# Tuning a nanobody against a Methanobrevibacter response regulator

The target is a response regulator from Methanobrevibacter: MNERILIVEDEAITALDLKYSLEELGYEIVDTVDTGQAAIDTAAEKTPDVVLMDIKLKGDMEGIEAAEVISEWHIPIIYLTANTDAATFEKSNIKGSYGFVSKPYDINKLDKTLKITINRARLEEKKLNDASGFTK

The starting nanobody, numbered sequentially rather than by an antibody scheme: EVQLVESGGGQVETGGSLRLSCQASGSDFSVLTLAWFRQRPGKEREFVATITSIHGTATYGSSVKGRFTISRDNAKSTVYLQMNSLKPEDTAVYYCYAINFKDKSWGQGTQVTVSS

This is the structural model for those sequences.
Amino acid sequence: MNERILIVEDEAITALDLKYSLEELGYEIVDTVDTGQAAIDTAAEKTPDVVLMDIKLKGDMEGIEAAEVISEWHIPIIYLTANTDAATFEKSNIKGSYGFVSKPYDINKLDKTLKITINRARLEEKKLNDASGFTK
Amino acid sequence: EVQLVESGGGQVETGGSLRLSCQASGSDFSVLTLAWFRQRPGKEREFVATITSIHGTATYGSSVKGRFTISRDNAKSTVYLQMNSLKPEDTAVYYCYAINFKDKSWGQGTQVTVSS
């Protein structure tokens, strides 16, 4: 089974490195995009299992705003950050975040975070489906 | 399978207002997250606004923030887009979109034309 990943990263070499590394681990990369707007549009079209979102897309908050939209669709987000500035990240009042991974990437930590995040999202879907218990 | 039907499009002058509606059927509306996308002439389809299923939290694209309002009426299984202060660059086909996890549907689109 190939979990489907959308990569959102505006540095082309970093995006290619992520794609090749994750494909080597057995993931399917549904697309790589470089703006928050493209992330939203592609997530709506392809409905990935998880989005890897670089926090510093073009040096603004667009990536975080895109993640808020996508997470409202029950698609989990893992943020990629160039440093561990968790205080700045939390001050941005980010919601729907399921995890983060520091750059440069430790591919084994990223793999573990992906598996935990995707599993958590699947459990949330099951919980919501069980609670909805109606015929329509 | 969710069926989505948009209405309320038309022609309006710059600075005017329109209200789009999208009626949903065939699924439990209360669990759907709804959104509006648009396709401007010669462009790809792009996000306009979304509203969550249970909490009704709304989020907007930067080009429409402050001018457009998304809302939903679960009793009527309808999502709305109130478009104020319209500009010629808002001319597009507007699409209703519904998603619950991986189950997604698009409406047929409704044309909005904003004249100078």

All structures and binding effects here are computed predictions, not experimental measurements.

## The CDR loops around the target's E72 and W73

Does T52H/I99F leave the target bound more firmly than the starting design, our reference, does?

Prediction: No, less firmly. In the reference, the binder's T52 rests against the target's E72, and I99 against the target's W73. The candidate has no reliable modelled placement. Two bulkier rings may crowd this patch, but neither can be blamed individually.

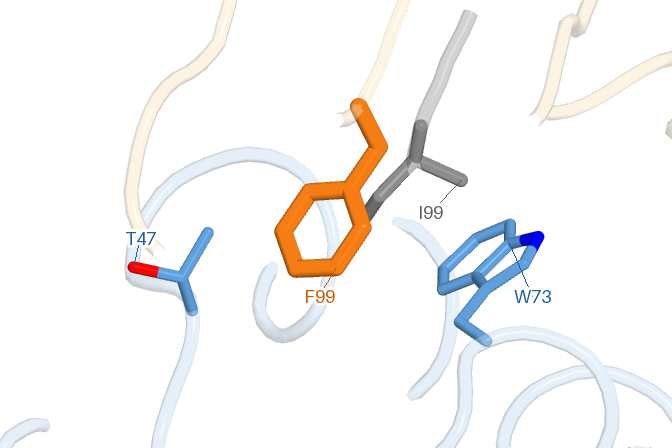
I99F near the target's T47 and W73, with the old side chain gray, the new one orange and target residues blue. Here and below, any dashes link polar atoms that lie close in one sampled model; the text counts only contacts that most of the models share.

If S27R/K102R were made, would binding suffer?

Prediction: No, it would hold steady. In CDR3, R102 keeps the lysine's salt bridge to the target's D49 and adds one to E125, but it also approaches the target's positive R122, which may offset the gain. Position 27 in CDR1, previously without a stable contact, only grazes the target's F134. The reference stays.

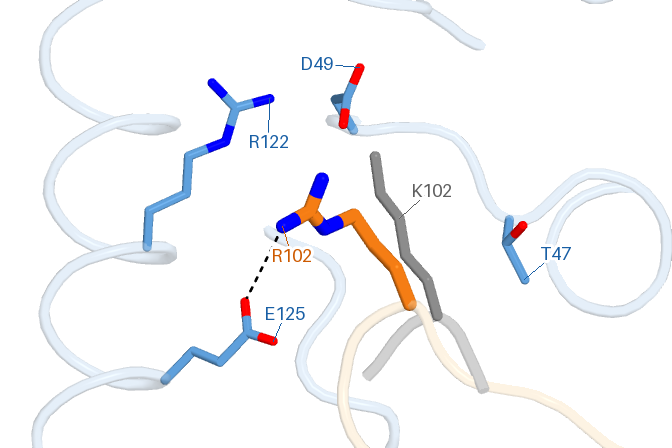
K102R among the target's D49, R122 and E125.

Is T50S/T52R/F101R likely to hurt the interaction?

Prediction: Yes, it likely does. The binder's T50 and T52 originally touch the target's V69 and E72, while F101 lies against the target's H74, E125 and L128. Lost nonpolar packing is a possible cause, but the new complex is too uncertain to tell.

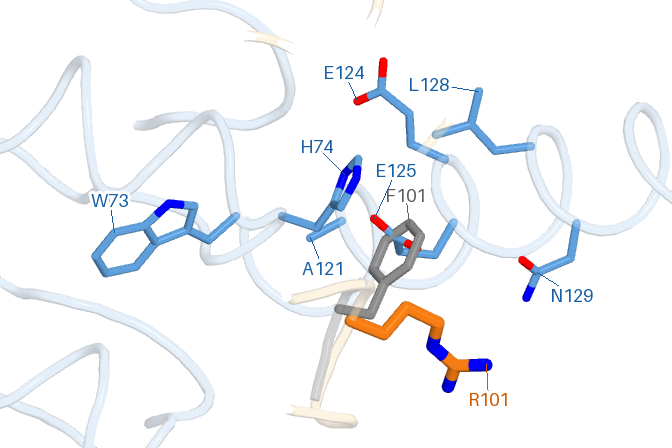
F101R beside the target's H74, E125 and L128.

Does T33N/T52R/N100H grip the target more firmly than the reference?

Prediction: Yes, far more firmly. R52 still leans on the target's E72 and now forms a salt bridge with it. N33 preserves the threonine's hydrogen bond to the E72 backbone and its contact with W73. H100 settles against the target's F134, whereas the asparagine only brushed H74. The binder's R45 also gains a salt bridge to the target's E45.

Charge pairing and added ring packing plausibly help, though their shares cannot be separated. This candidate becomes the reference.

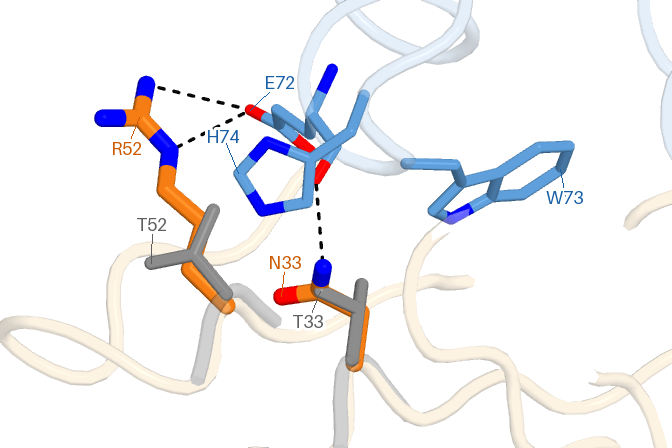
T33N/T52R with the target's E72, W73 and H74.

Would binding suffer under T50A/T59D/Y97V?

Prediction: Yes, severely. In the reference, T50 and T59 both touch the target's V69, while Y97 covers the target's A44 and W73 and hydrogen-bonds to the A44 backbone. Valine has neither tyrosine's reach nor its hydroxyl, and aspartate would put a charge beside nonpolar V69. Both explanations are inferences, since no dependable complex emerges.

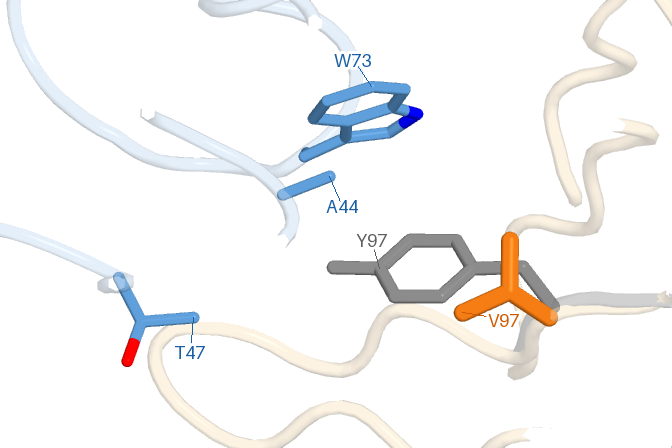
Y97V laid onto the reference's pose, near the target's A44, T47 and W73.

Should we expect N33H/H100F to hurt the interaction?

Prediction: No, it probably stays the same. H33 makes the same hydrogen bond to the target's E72 backbone and still touches W73, while F100 takes over the contact with the target's F134. Each replacement seems able to do its predecessor's job, and neither is carried forward.

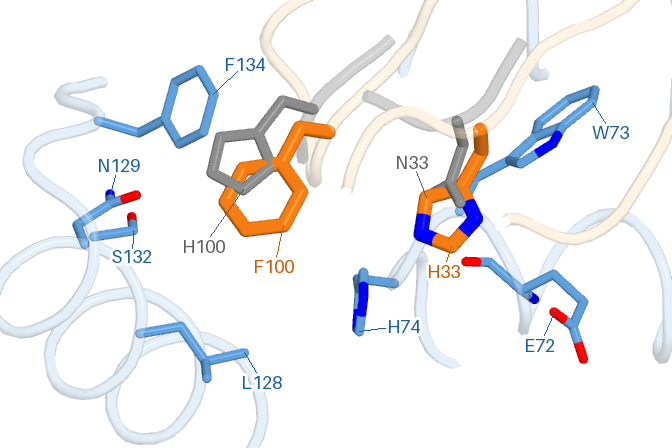
N33H/H100F with the target's E72, W73 and F134.

## CDR3 and its neighbours

Does Y97I/I99L/F101L hold the target more tightly?

Prediction: No, much less tightly, and the binder finds no convincing placement. These positions normally meet the target's A44, W73 and the patch around H74 and L128. All the replacements are hydrophobic, but two rings and a hydrogen-bonding hydroxyl disappear, suggesting that greasiness alone is not enough.

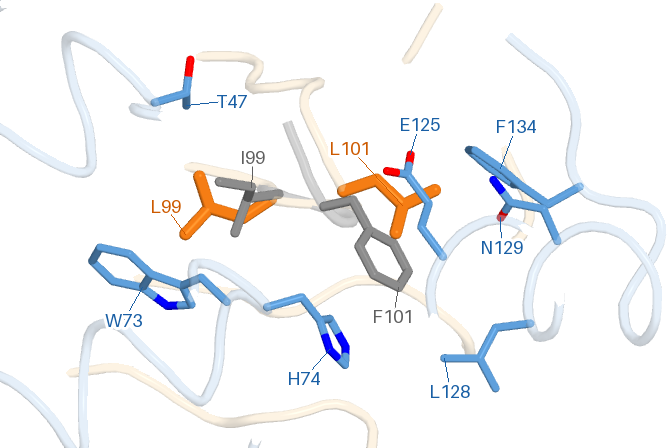
I99L/F101L laid onto the reference's pose, near the target's W73, H74 and L128.

If Y97V/F101Y/K104H were made, would binding suffer?

Prediction: Yes, greatly. The reference's Y97 and K104 hydrogen-bond to the target's backbone at A44 and E45, near the end of a helix. Valine cannot make the first bond, and histidine may be too short for the second. With the bound arrangement unresolved, the effect of the extra hydroxyl at 101 is unknown.

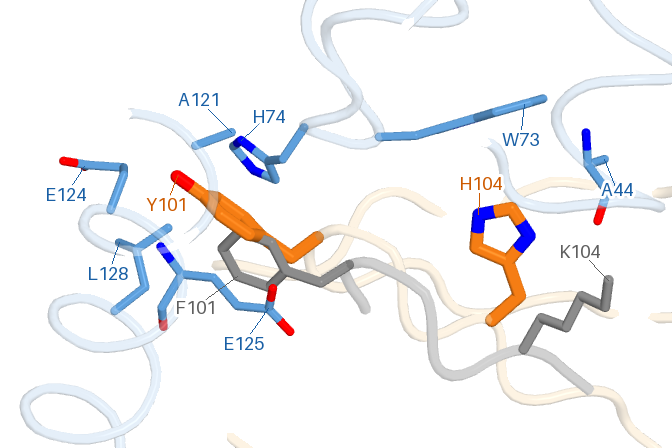
F101Y/K104H with the target's A44, W73, H74 and E125.

Is K102R on its own likely to hurt?

Prediction: No, binding probably stays level. K102 touches the target's T47 and forms a salt bridge with D49. Arginine bridges to both D49 and E125 but gives up the lysine's packing, and either side chain sits near the target's R122. The trade appears even, so the reference is unchanged.

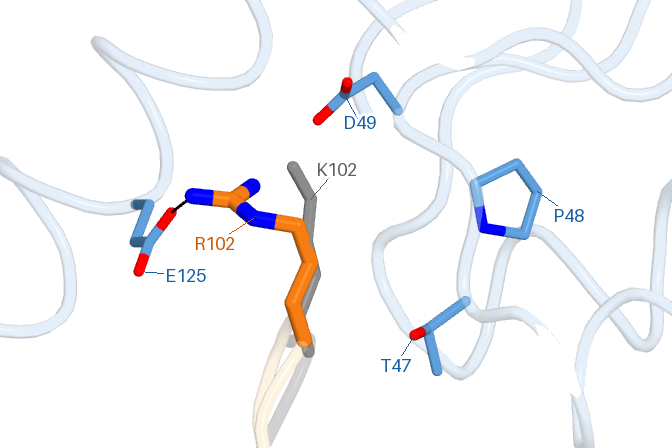
K102R near the target's T47, D49 and E125.

Does N33A/K102R leave the target more firmly bound?

Prediction: Yes, more firmly. A33 loses the hydrogen bond to the target's E72 backbone and only skims E72 and W73, while R102 pairs with the target's E125 in place of D49. Since K102R alone is neutral, the gain points to alanine, at least alongside R102. The contacts do not explain why. Both mutations enter the reference.

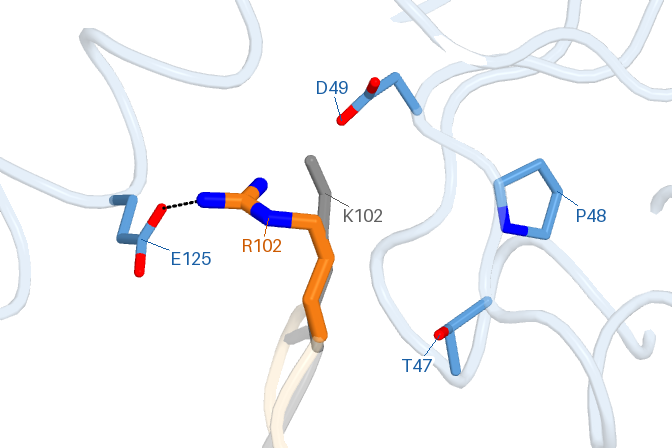
K102R with the target's T47, P48, D49 and E125.

## CDR2 and the surface near the target's V69

Would I54E weaken binding?

Prediction: No, binding would actually improve. Neither isoleucine nor glutamate at this CDR2 position makes a lasting contact with the target, so no direct interaction accounts for the gain. A charged side chain may simply suit a spot outside the interface better. E54 joins the reference.

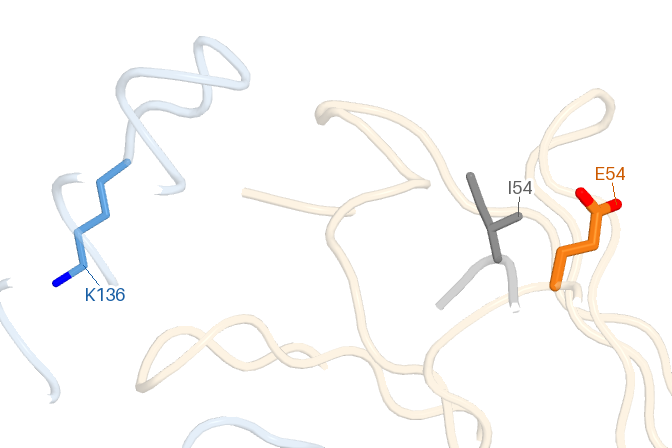
I54E shown with the target's K136.

Is T50S/T59S/F101K likely to damage the interaction?

Prediction: Yes, badly. In the current reference, T50 both touches and hydrogen-bonds to the target's W73, T59 meets the target's V69, and F101 fits against the target's H74, E124, E125 and L128. Removing two methyl groups and a ring may cost too much packing, though there is no trustworthy structure to check.

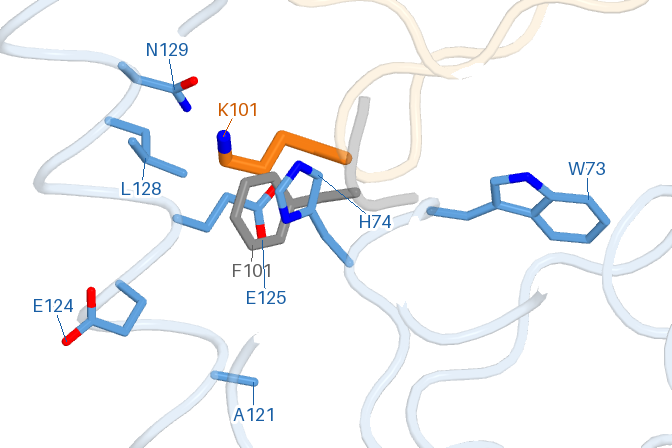
F101K among the target's H74, E124, E125 and L128.

Does T50I give a firmer hold than the reference?

Prediction: No, a far weaker one. Isoleucine reaches the target's V69, E72 and W73, but cannot make threonine's hydrogen bond to W73. The binder's A33 and F47 also lose touch with that tryptophan. This single mutation suggests that a small polar side chain fits here, while a larger hydrophobic one disturbs its neighbours.

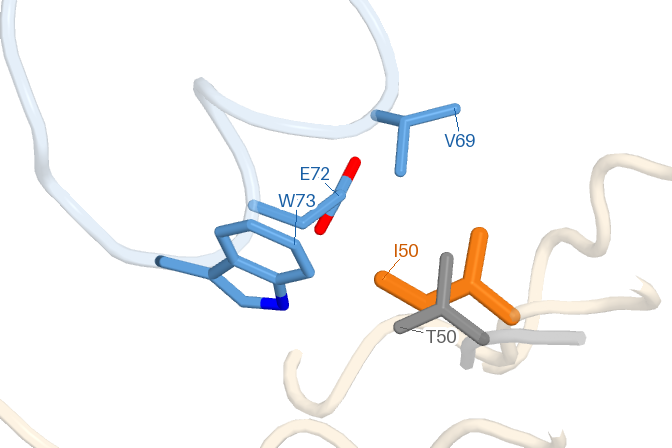
T50I beside the target's V69, E72 and W73.

## CDR3 across the target's helices

If Y97N/K104F were made, would binding suffer?

Prediction: Yes, heavily. N97 falls out of contact, and F104 lies against the target's A44, T47 and W73. The hydrogen bonds these positions made to the target's A44, E45 and T47 vanish, the binder shifts, and its R45 loses the salt bridge to E45. New packing apparently cannot replace those polar anchors.

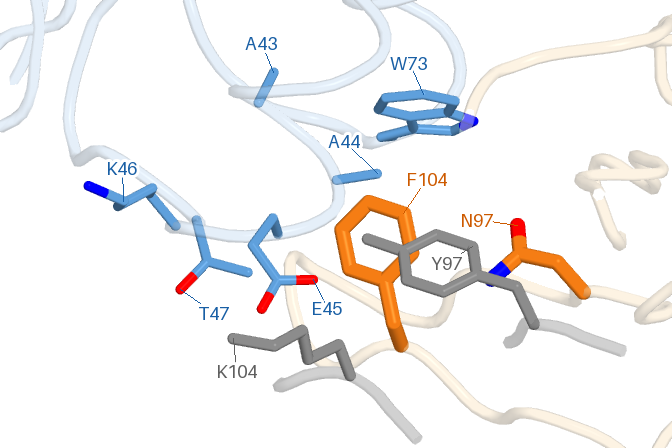
Y97N/K104F with the target's A44, E45, T47 and W73.

Is F101R/K104Y likely to hurt?

Prediction: Yes, by a wide margin. The candidate removes both the ring beside the target's H74 and L128 and the amine that bonds to the target's E45 backbone and T47. No clear binding mode emerges, so either mutation, or both, could be responsible.

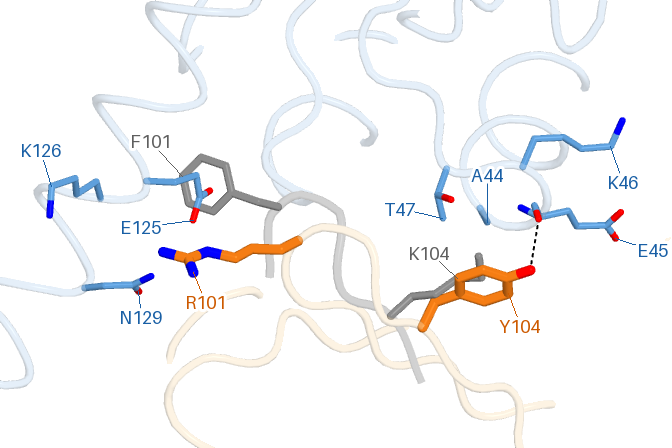
F101R/K104Y with the target's E45, T47, E125 and N129.

Does F101Q bind the target more firmly than the reference?

Prediction: No, about as firmly. Glutamine trades the ring's packing against the target's H74, E124, E125 and L128 for a hydrogen bond to N129. The ring therefore looks replaceable, which cautions against blaming its loss for the earlier multi-mutation setbacks. The reference keeps F101.

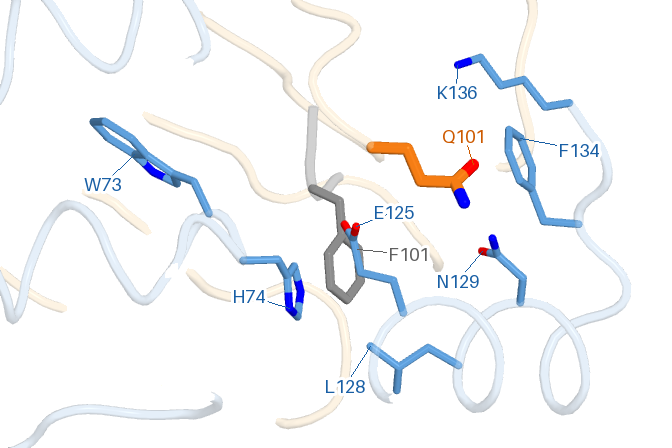
F101Q near the target's H74, L128 and N129.

Would binding suffer with R102F/D103E?

Prediction: Yes, it would. In this reference, R102 forms salt bridges with the target's D49 and E125, whereas F102 merely rests against D49 and P76. E103 still touches the target's K136 but lacks the aspartate's salt bridge. The lost charge pairs plausibly outweigh any relief from nearby like charges.

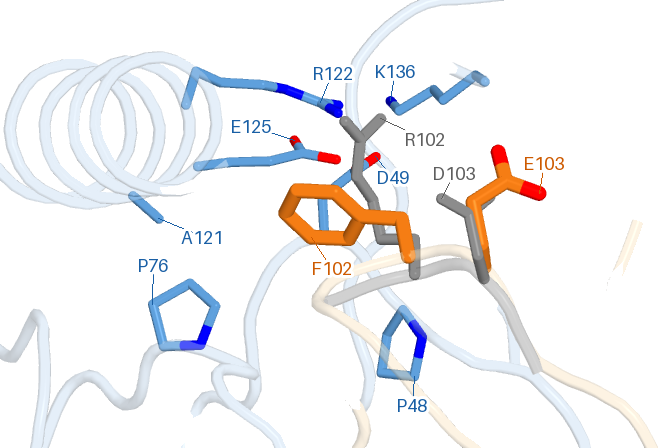
R102F/D103E with the target's D49, P76, E125 and K136.

## The whole interface

The best design carries T33A/T52R/I54E/N100H/K102R and is predicted to bind far better than the start, with a confidently modelled interface.

Its sequence: EVQLVESGGGQVETGGSLRLSCQASGSDFSVLALAWFRQRPGKEREFVATIRSEHGTATYGSSVKGRFTISRDNAKSTVYLQMNSLKPEDTAVYYCYAIHFRDKSWGQGTQVTVSS

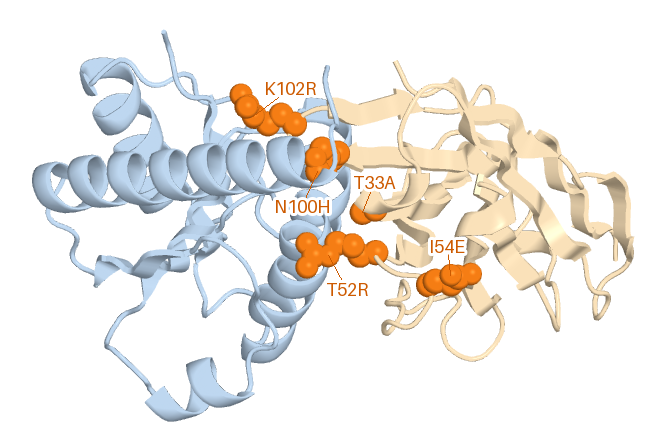
The final complex, with the target pale blue, the binder pale orange and side chains that differ from the start as orange spheres.

The predictions favor a binder that surrounds the target's W73 with A33, F37, F47, T50 and I99. Position 50 gives the clearest lesson: hydrogen-bonding threonine is strongly preferred to isoleucine. Alanine suffices at 33, and glutamate beats isoleucine at 54 despite making no stable contact.

Around that core, they favor complementary charges: the binder's R45 with the target's E45, R52 with E72, R102 with D49 and E125, and D103 with K136. A ring at binder position 100 suits the target's F134, while 101 accepts phenylalanine or glutamine.

They also favor keeping the binder's Y97 and K104, which hydrogen-bond to the target's backbone. Every candidate replacing either fares far worse, and every one with a positive charge at 101 loses ground, although these changes always come with other mutations. Avoid them, and avoid trading the polar anchors at 50, 102 and 104 for hydrophobic bulk.